The target is an NAD(P)-binding domain-containing protein from Sordariomycetes.

Target sequence: MPQIIAFLGASGGCGHAALVAALAAGHTCIALCRVPSKLDDLAAQYPETLIVKAGNAHNVADVVPCLVHDGSLVHAISFSIGNKPDMQSMKFADPQVCQKGMKTLLEALATLRRDWALEGNPLVCAISTTGISNERDVPLLFVPFYRFVLATPHADKKVMEDILTASSERFVFVRPSLLVDGDSADKKIRIGVEDVRAGKLESKEVGYTISRDAVGRWIFHNLLDRAEQDSGYEGKAVTLTW

Starting minibinder sequence: GMTKEEIKELSREVLRMDDQEKIYFILIAVWYKTGDPRVAIMLQVFAQDGRKDLREFLRKLVSE

In silico complex, binder last:
């Protein structure tokens, strides 16, 4: 059954790969993009099912229209807002970009629910990261790198997760290992599972890397393609690695 | 120090790695040796924006 899926942060990376997969499967996709021209080629390829909205994911008024289609809430929301380093300052431009985006998303959902008696609850699929669990989920050799080089974006991701976990929303966190690009379809994805609401590790997988394409395809096929069904991962964080 | 089994596991990973995985290992090792913040930024760019974005980042650095 066709799904209606909102994408926040999908002009590149894992979110973009999930968007491409969802469009190829015939789903209706609503993408919020600060720079809509980044999606021009994709919009030309899918003119009837891709809806690009110009806006800022930190502005509630820009997010709200992305979450409604034909008077109903979308079936799923792919949240892939990420921090970018600022070369001039040698620091990340906004160390709270992910948590601010999640606060905005939750405010937008609350606004829509107050103003509409809508049925259904969208699945929020949020791209997070390895390296923020209380259990070690990164290779031992890479622990100092994760702790000192990636500390700022990972602290932001942890707060983003805590905000969504404390809400009443349906969610899954996807925690990839270090990301690479390219087609690696012959590499198998290993899956670790943590129940974040119960604070319990269910299974552990540790690895070095995974591709953005592999993560995006996994998110689509396992979470977004049938977002109205319980995948078995709701309330959990899923580590994806090769 | 690493145990014999840890060295075997690392050796299996090195034999498996493609060029992008090797970039992480090389730059992480350089950062461990030097602590240089520019190497940390290269790692951050690669981890967030990917190989294409790392090339663009390096091109801007050289042209400064």

All structures and effects here are computed predictions, not measurements, and real binding may differ.

Problem: What does F to L at position 57, in the binder's fourth helix, do to the starting design?

Solution: Predicted binding is reduced. F57 rests against the target's M87, while leucine only grazes it. The smaller side chain probably leaves this greasy methionine less well covered, and the starting design remains the baseline.

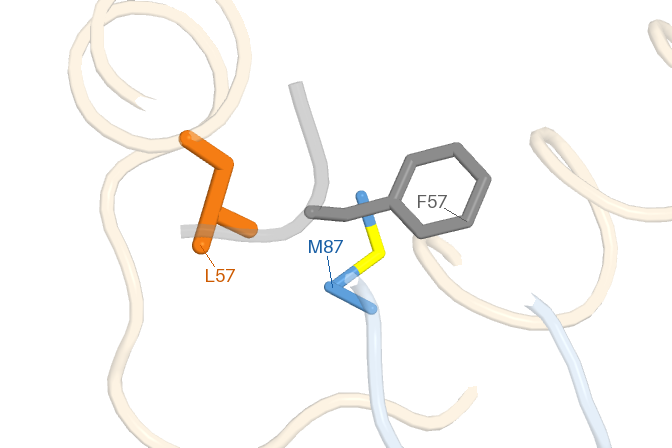
F to L at position 57 beside target M87, with the old binder laid onto the new pose, the old side chain gray, the new one orange and the target blue. Only one of the repeated predictions is pictured each time, with dashes for its possible hydrogen bonds; the description keeps to bonds found in a majority of the models.

Problem: How does the binder fare with I to F at position 41, in its third helix?

Solution: It is expected to be a stronger binder. Isoleucine touches only M90 on the target, whereas phenylalanine also reaches P85, M87, K91 and F92. A broad ring plausibly suits this loop, with its nonpolar proline, methionine and phenylalanine side chains. The binder's V45 and Q48 also gain contact with target F92, and F41 joins the baseline.

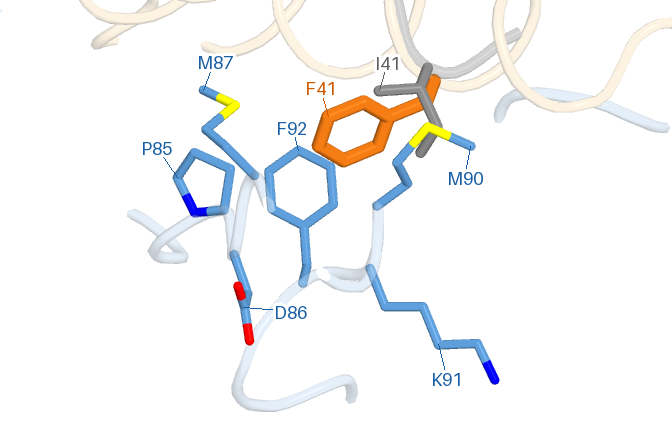
I to F at position 41, with target P85, M87, M90, K91 and F92.

Problem: What follows from F to I at position 25, in the second helix?

Solution: The variant is predicted to bind worse. F25 lies against the target's aromatic F142 and Y208, and isoleucine keeps only F142. Next door, the binder's Y24 loses side-chain contact with target L179 and T209. Being hydrophobic is apparently not enough here, so F25 stays.

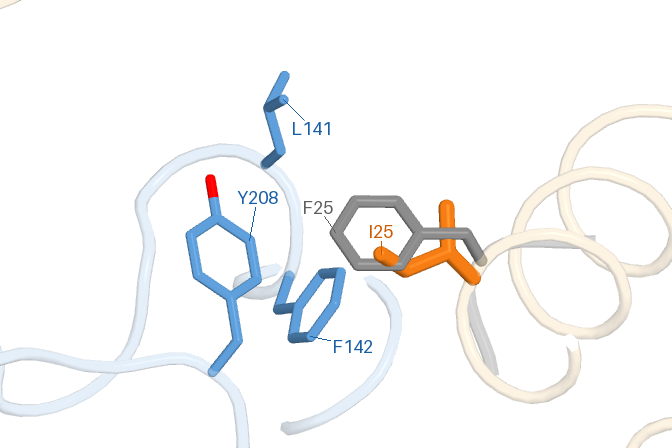
F to I at position 25, with target L141, F142 and Y208.

Problem: What is the effect of Y to F at position 32, further along the second helix?

Solution: A weaker binder is expected. Y32 hydrogen bonds to the target backbone at L141 and F145 and leans on P144 and F145. Phenylalanine lacks the hydroxyl and retains only the P144 contact. The hydroxyl likely anchors the ring by pairing with polar backbone atoms in an otherwise oily stretch. The baseline keeps Y32.

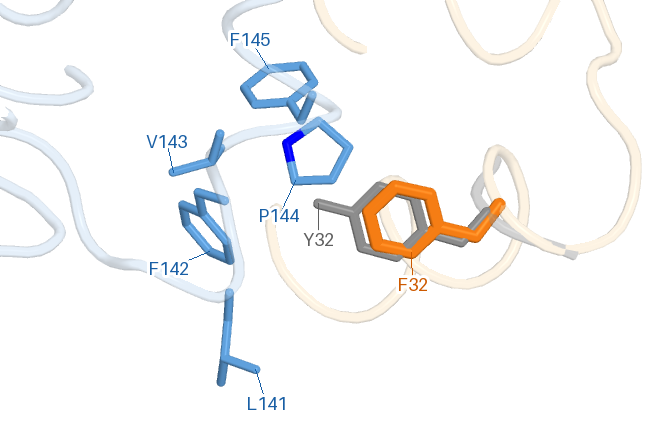
Y to F at position 32, with target residues L141 through F145.

Problem: How does F to V at position 25 compare with the baseline?

Solution: Predicted binding is reduced, and the substitution is dropped. Like isoleucine, valine touches target F142 but misses Y208. The binder's M17 picks up Y208 without making up the difference. Together, these steps suggest that short, branched side chains cannot span both target rings as phenylalanine does.

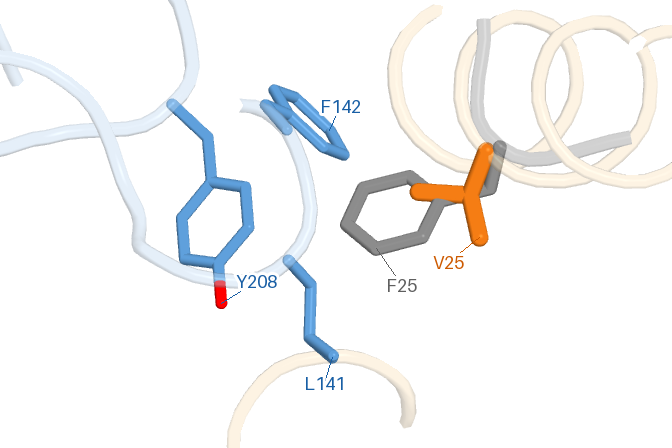
F to V at position 25, with target L141, F142 and Y208.

Problem: What happens with D to W at position 49, in the third helix?

Solution: This design is predicted to bind better and becomes the baseline. Aspartate touches target G13 and forms a salt bridge with R212. Tryptophan trades these for a hydrogen bond to the target's N83 backbone and contact along N83, K84 and P85, while the binder's Q48 gains target P153. Reaching the loop may be worth more than the salt bridge.

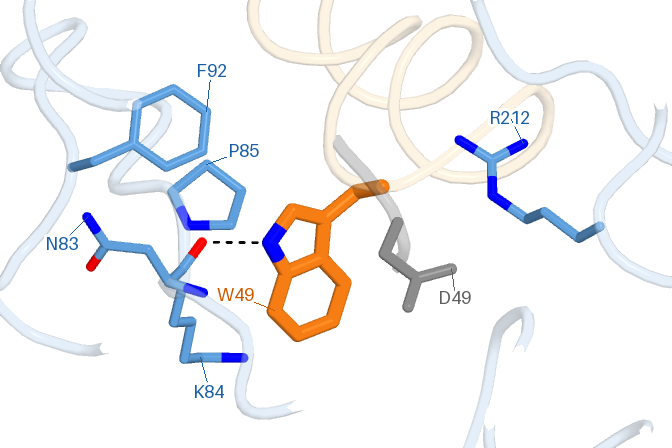
D to W at position 49, with the old binder laid onto the new pose, near target N83, K84, P85, F92 and R212.

Problem: Where does I to W at position 28, in the second helix, leave the design?

Solution: It is expected to be a far weaker binder. I28 fits against target F142 and F145. Tryptophan keeps both and adds L141, but the binder's Y32 loses its hydrogen bonds to the target backbone and its contact with F145. The bulky ring seems to gain surface by dislodging a valuable neighbor. I28 is retained.

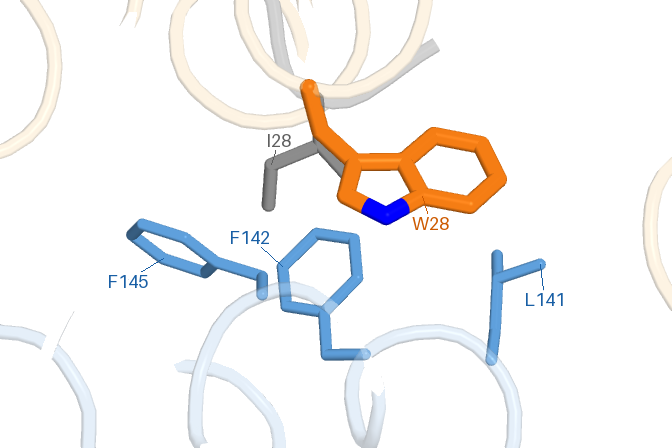
I to W at position 28, with target L141, F142 and F145.

Problem: With F41 and W49 in the binder, what does F to L at position 57 do?

Solution: Predicted binding is essentially unchanged, so F57 stays. Here phenylalanine touches target M87 and M90, and leucine holds on to M87. The substitution may cost less than before because the binder's F41 now covers both methionines, although position 49 has also changed in the meantime.

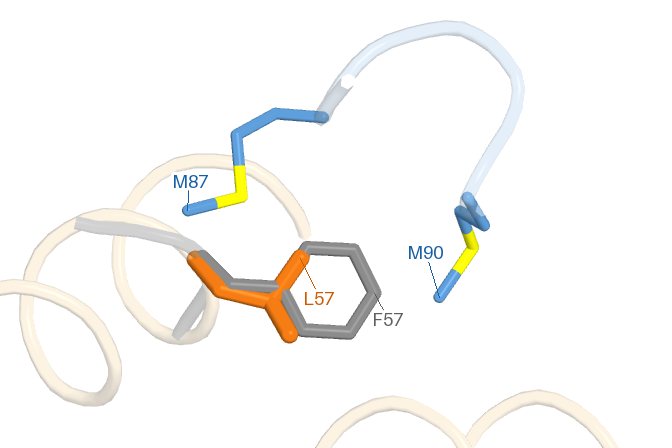
F to L at position 57, with target M87 and M90.

Problem: What comes of F to H at position 46, in the third helix?

Solution: The variant is predicted to bind about as well, and the baseline keeps F46. Both residues hydrogen bond to target R212 through their own backbone. Such a bond needs no particular side chain, which probably explains the tolerance.

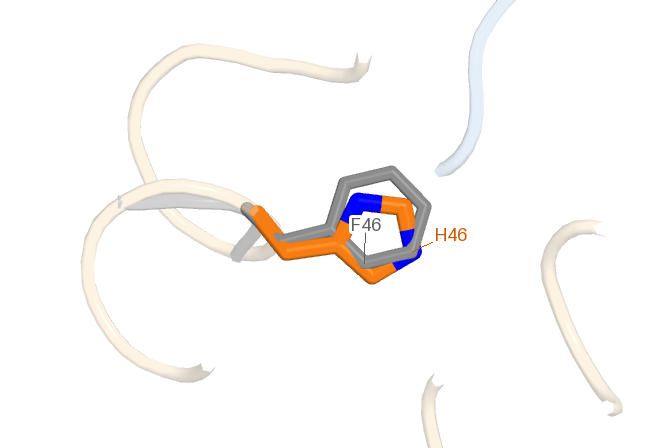
F to H at position 46, with no target residue near enough to be drawn.

Problem: How does the design respond to I to E at position 28?

Solution: Predicted binding is greatly reduced. Glutamate still touches target F142 and F145, and even adds P144 and a hydrogen bond to the F145 backbone. However, stripping water from a charged group to place it among nonpolar rings is likely costly. Elsewhere, the binder's Y24 loses target V180 and its F25 loses target Y208. Isoleucine stays.

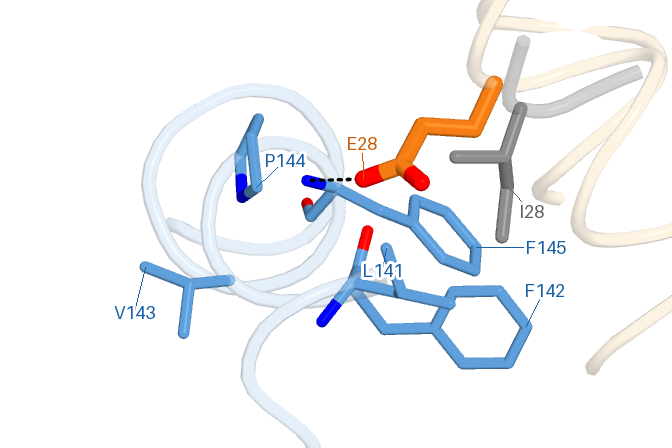
I to E at position 28, with target residues L141 through F145.

Problem: What is the result of W to E at position 49?

Solution: An about equally strong binder is expected, and W49 remains. Glutamate keeps contact with target P85 but gives up N83 and K84, including the hydrogen bond. Those extras may therefore contribute little, and negative charge alone seems not to be what holds aspartate back.

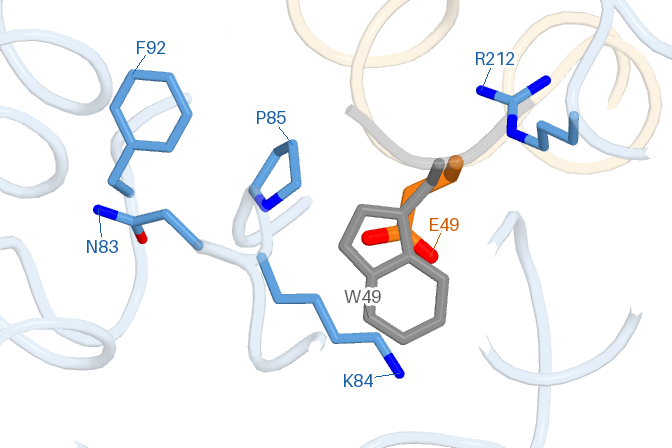
W to E at position 49, with target N83, K84, P85, F92 and R212.

Problem: How does Y to Q at position 24, in the second helix, turn out?

Solution: The design is predicted to bind worse. Glutamine preserves tyrosine's hydrogen bond to the target's L179 backbone and its contact with L178, but no longer touches V180. The binder's Q20 also loses its hydrogen bond to the target's D181 backbone. This nonpolar strand appears to need the ring as well as the polar tip, so Y24 is kept.

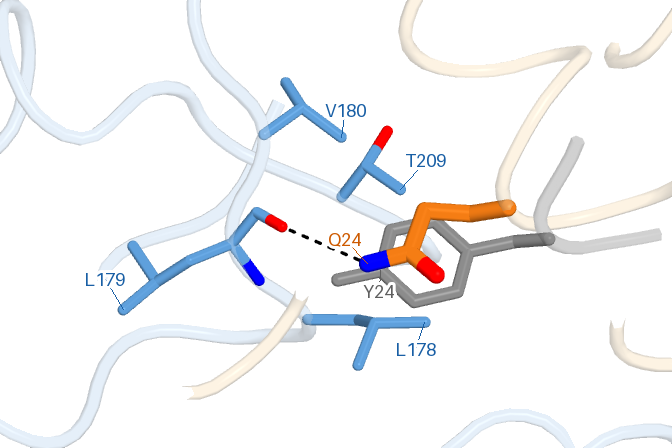
Y to Q at position 24, with target L178, L179, V180 and T209.

Problem: What does W to K at position 49 do?

Solution: Predicted binding is improved, and K49 enters the baseline. Lysine keeps the hydrogen bond to the target's N83 backbone and lies against P85 and F92, where tryptophan lies along N83, K84 and P85. Its flexible carbon chain may suit these nonpolar rings while leaving its amine free to reach a backbone oxygen.

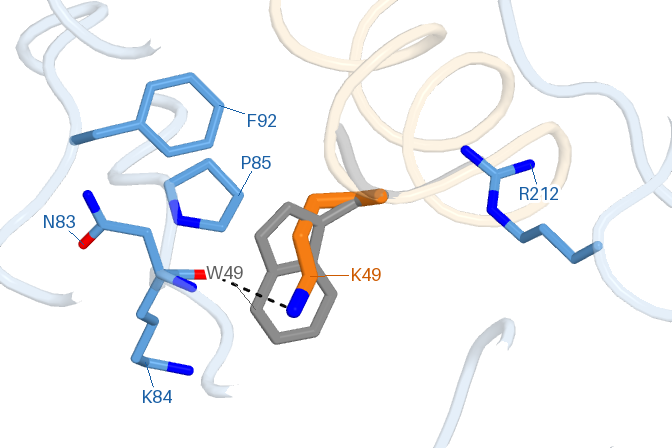
W to K at position 49, with target N83, K84, P85, F92 and R212.

Problem: What happens with I to R at position 26, in the second helix?

Solution: The variant is expected to be a stronger binder, and R26 is carried forward. Neither residue touches the target consistently, so direct contacts do not explain the result. Further away, the binder's V45 and Q48 gain target P85, and Q48 hydrogen bonds to the N83 backbone. Meanwhile, its F41 loses target K91 and F92, and its V45 also loses F92.

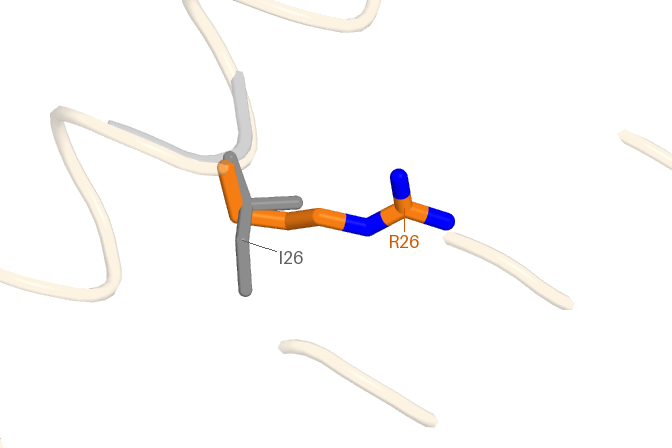
I to R at position 26, with no target residue near enough to be drawn.

Problem: What is the effect of V to M at position 45, in the third helix?

Solution: Predicted binding is about the same, so V45 stays. Both side chains touch target P85 and M87. Nearby shifts may cancel out: the binder's F41 regains target K91 and F92, its Q48 loses target P85, and the hydrogen bond to target N83 passes from Q48 to K49.

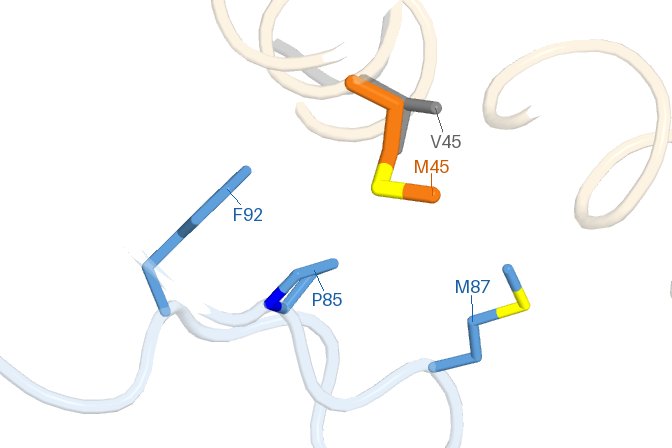
V to M at position 45, with target P85, M87 and F92.

The best design combines I to R at position 26, I to F at position 41 and D to K at position 49. It is predicted to bind far better than the start, and its interface is modelled with confidence.

Final sequence: GMTKEEIKELSREVLRMDDQEKIYFRLIAVWYKTGDPRVAFMLQVFAQKGRKDLREFLRKLVSE

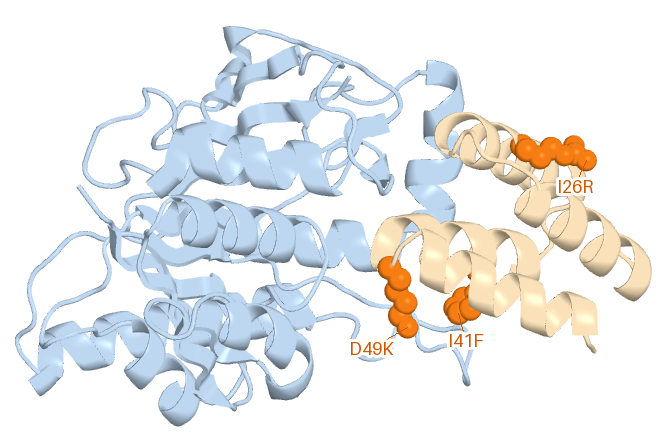
The whole final complex, with the target pale blue, the binder pale orange and the side chains that differ from the start as orange spheres.

Against this target, the predictions favor a second helix with aromatic side chains around a compact, nonpolar I28. The binder's Y24 covers the target strand at L178 to V180, its F25 spans target F142 and Y208, and its Y32 hydrogen bonds to the target backbone at L141 and F145.

Facing the target loop from N83 to F92, they favor phenylalanine at binder position 41 and a side chain at 49 long enough to reach target P85, with lysine the best of those tried. Methionine at 45 and histidine at 46 are tolerated, while leucine at 57 depends on its surroundings. Arginine is favored at 26 for reasons that remain unclear.

The substitutions to avoid are above all tryptophan or glutamate at 28, which suggests little tolerance there for bulk or negative charge. Predicted binding also falls on losing the ring at 24 or 25, or the hydroxyl at 32.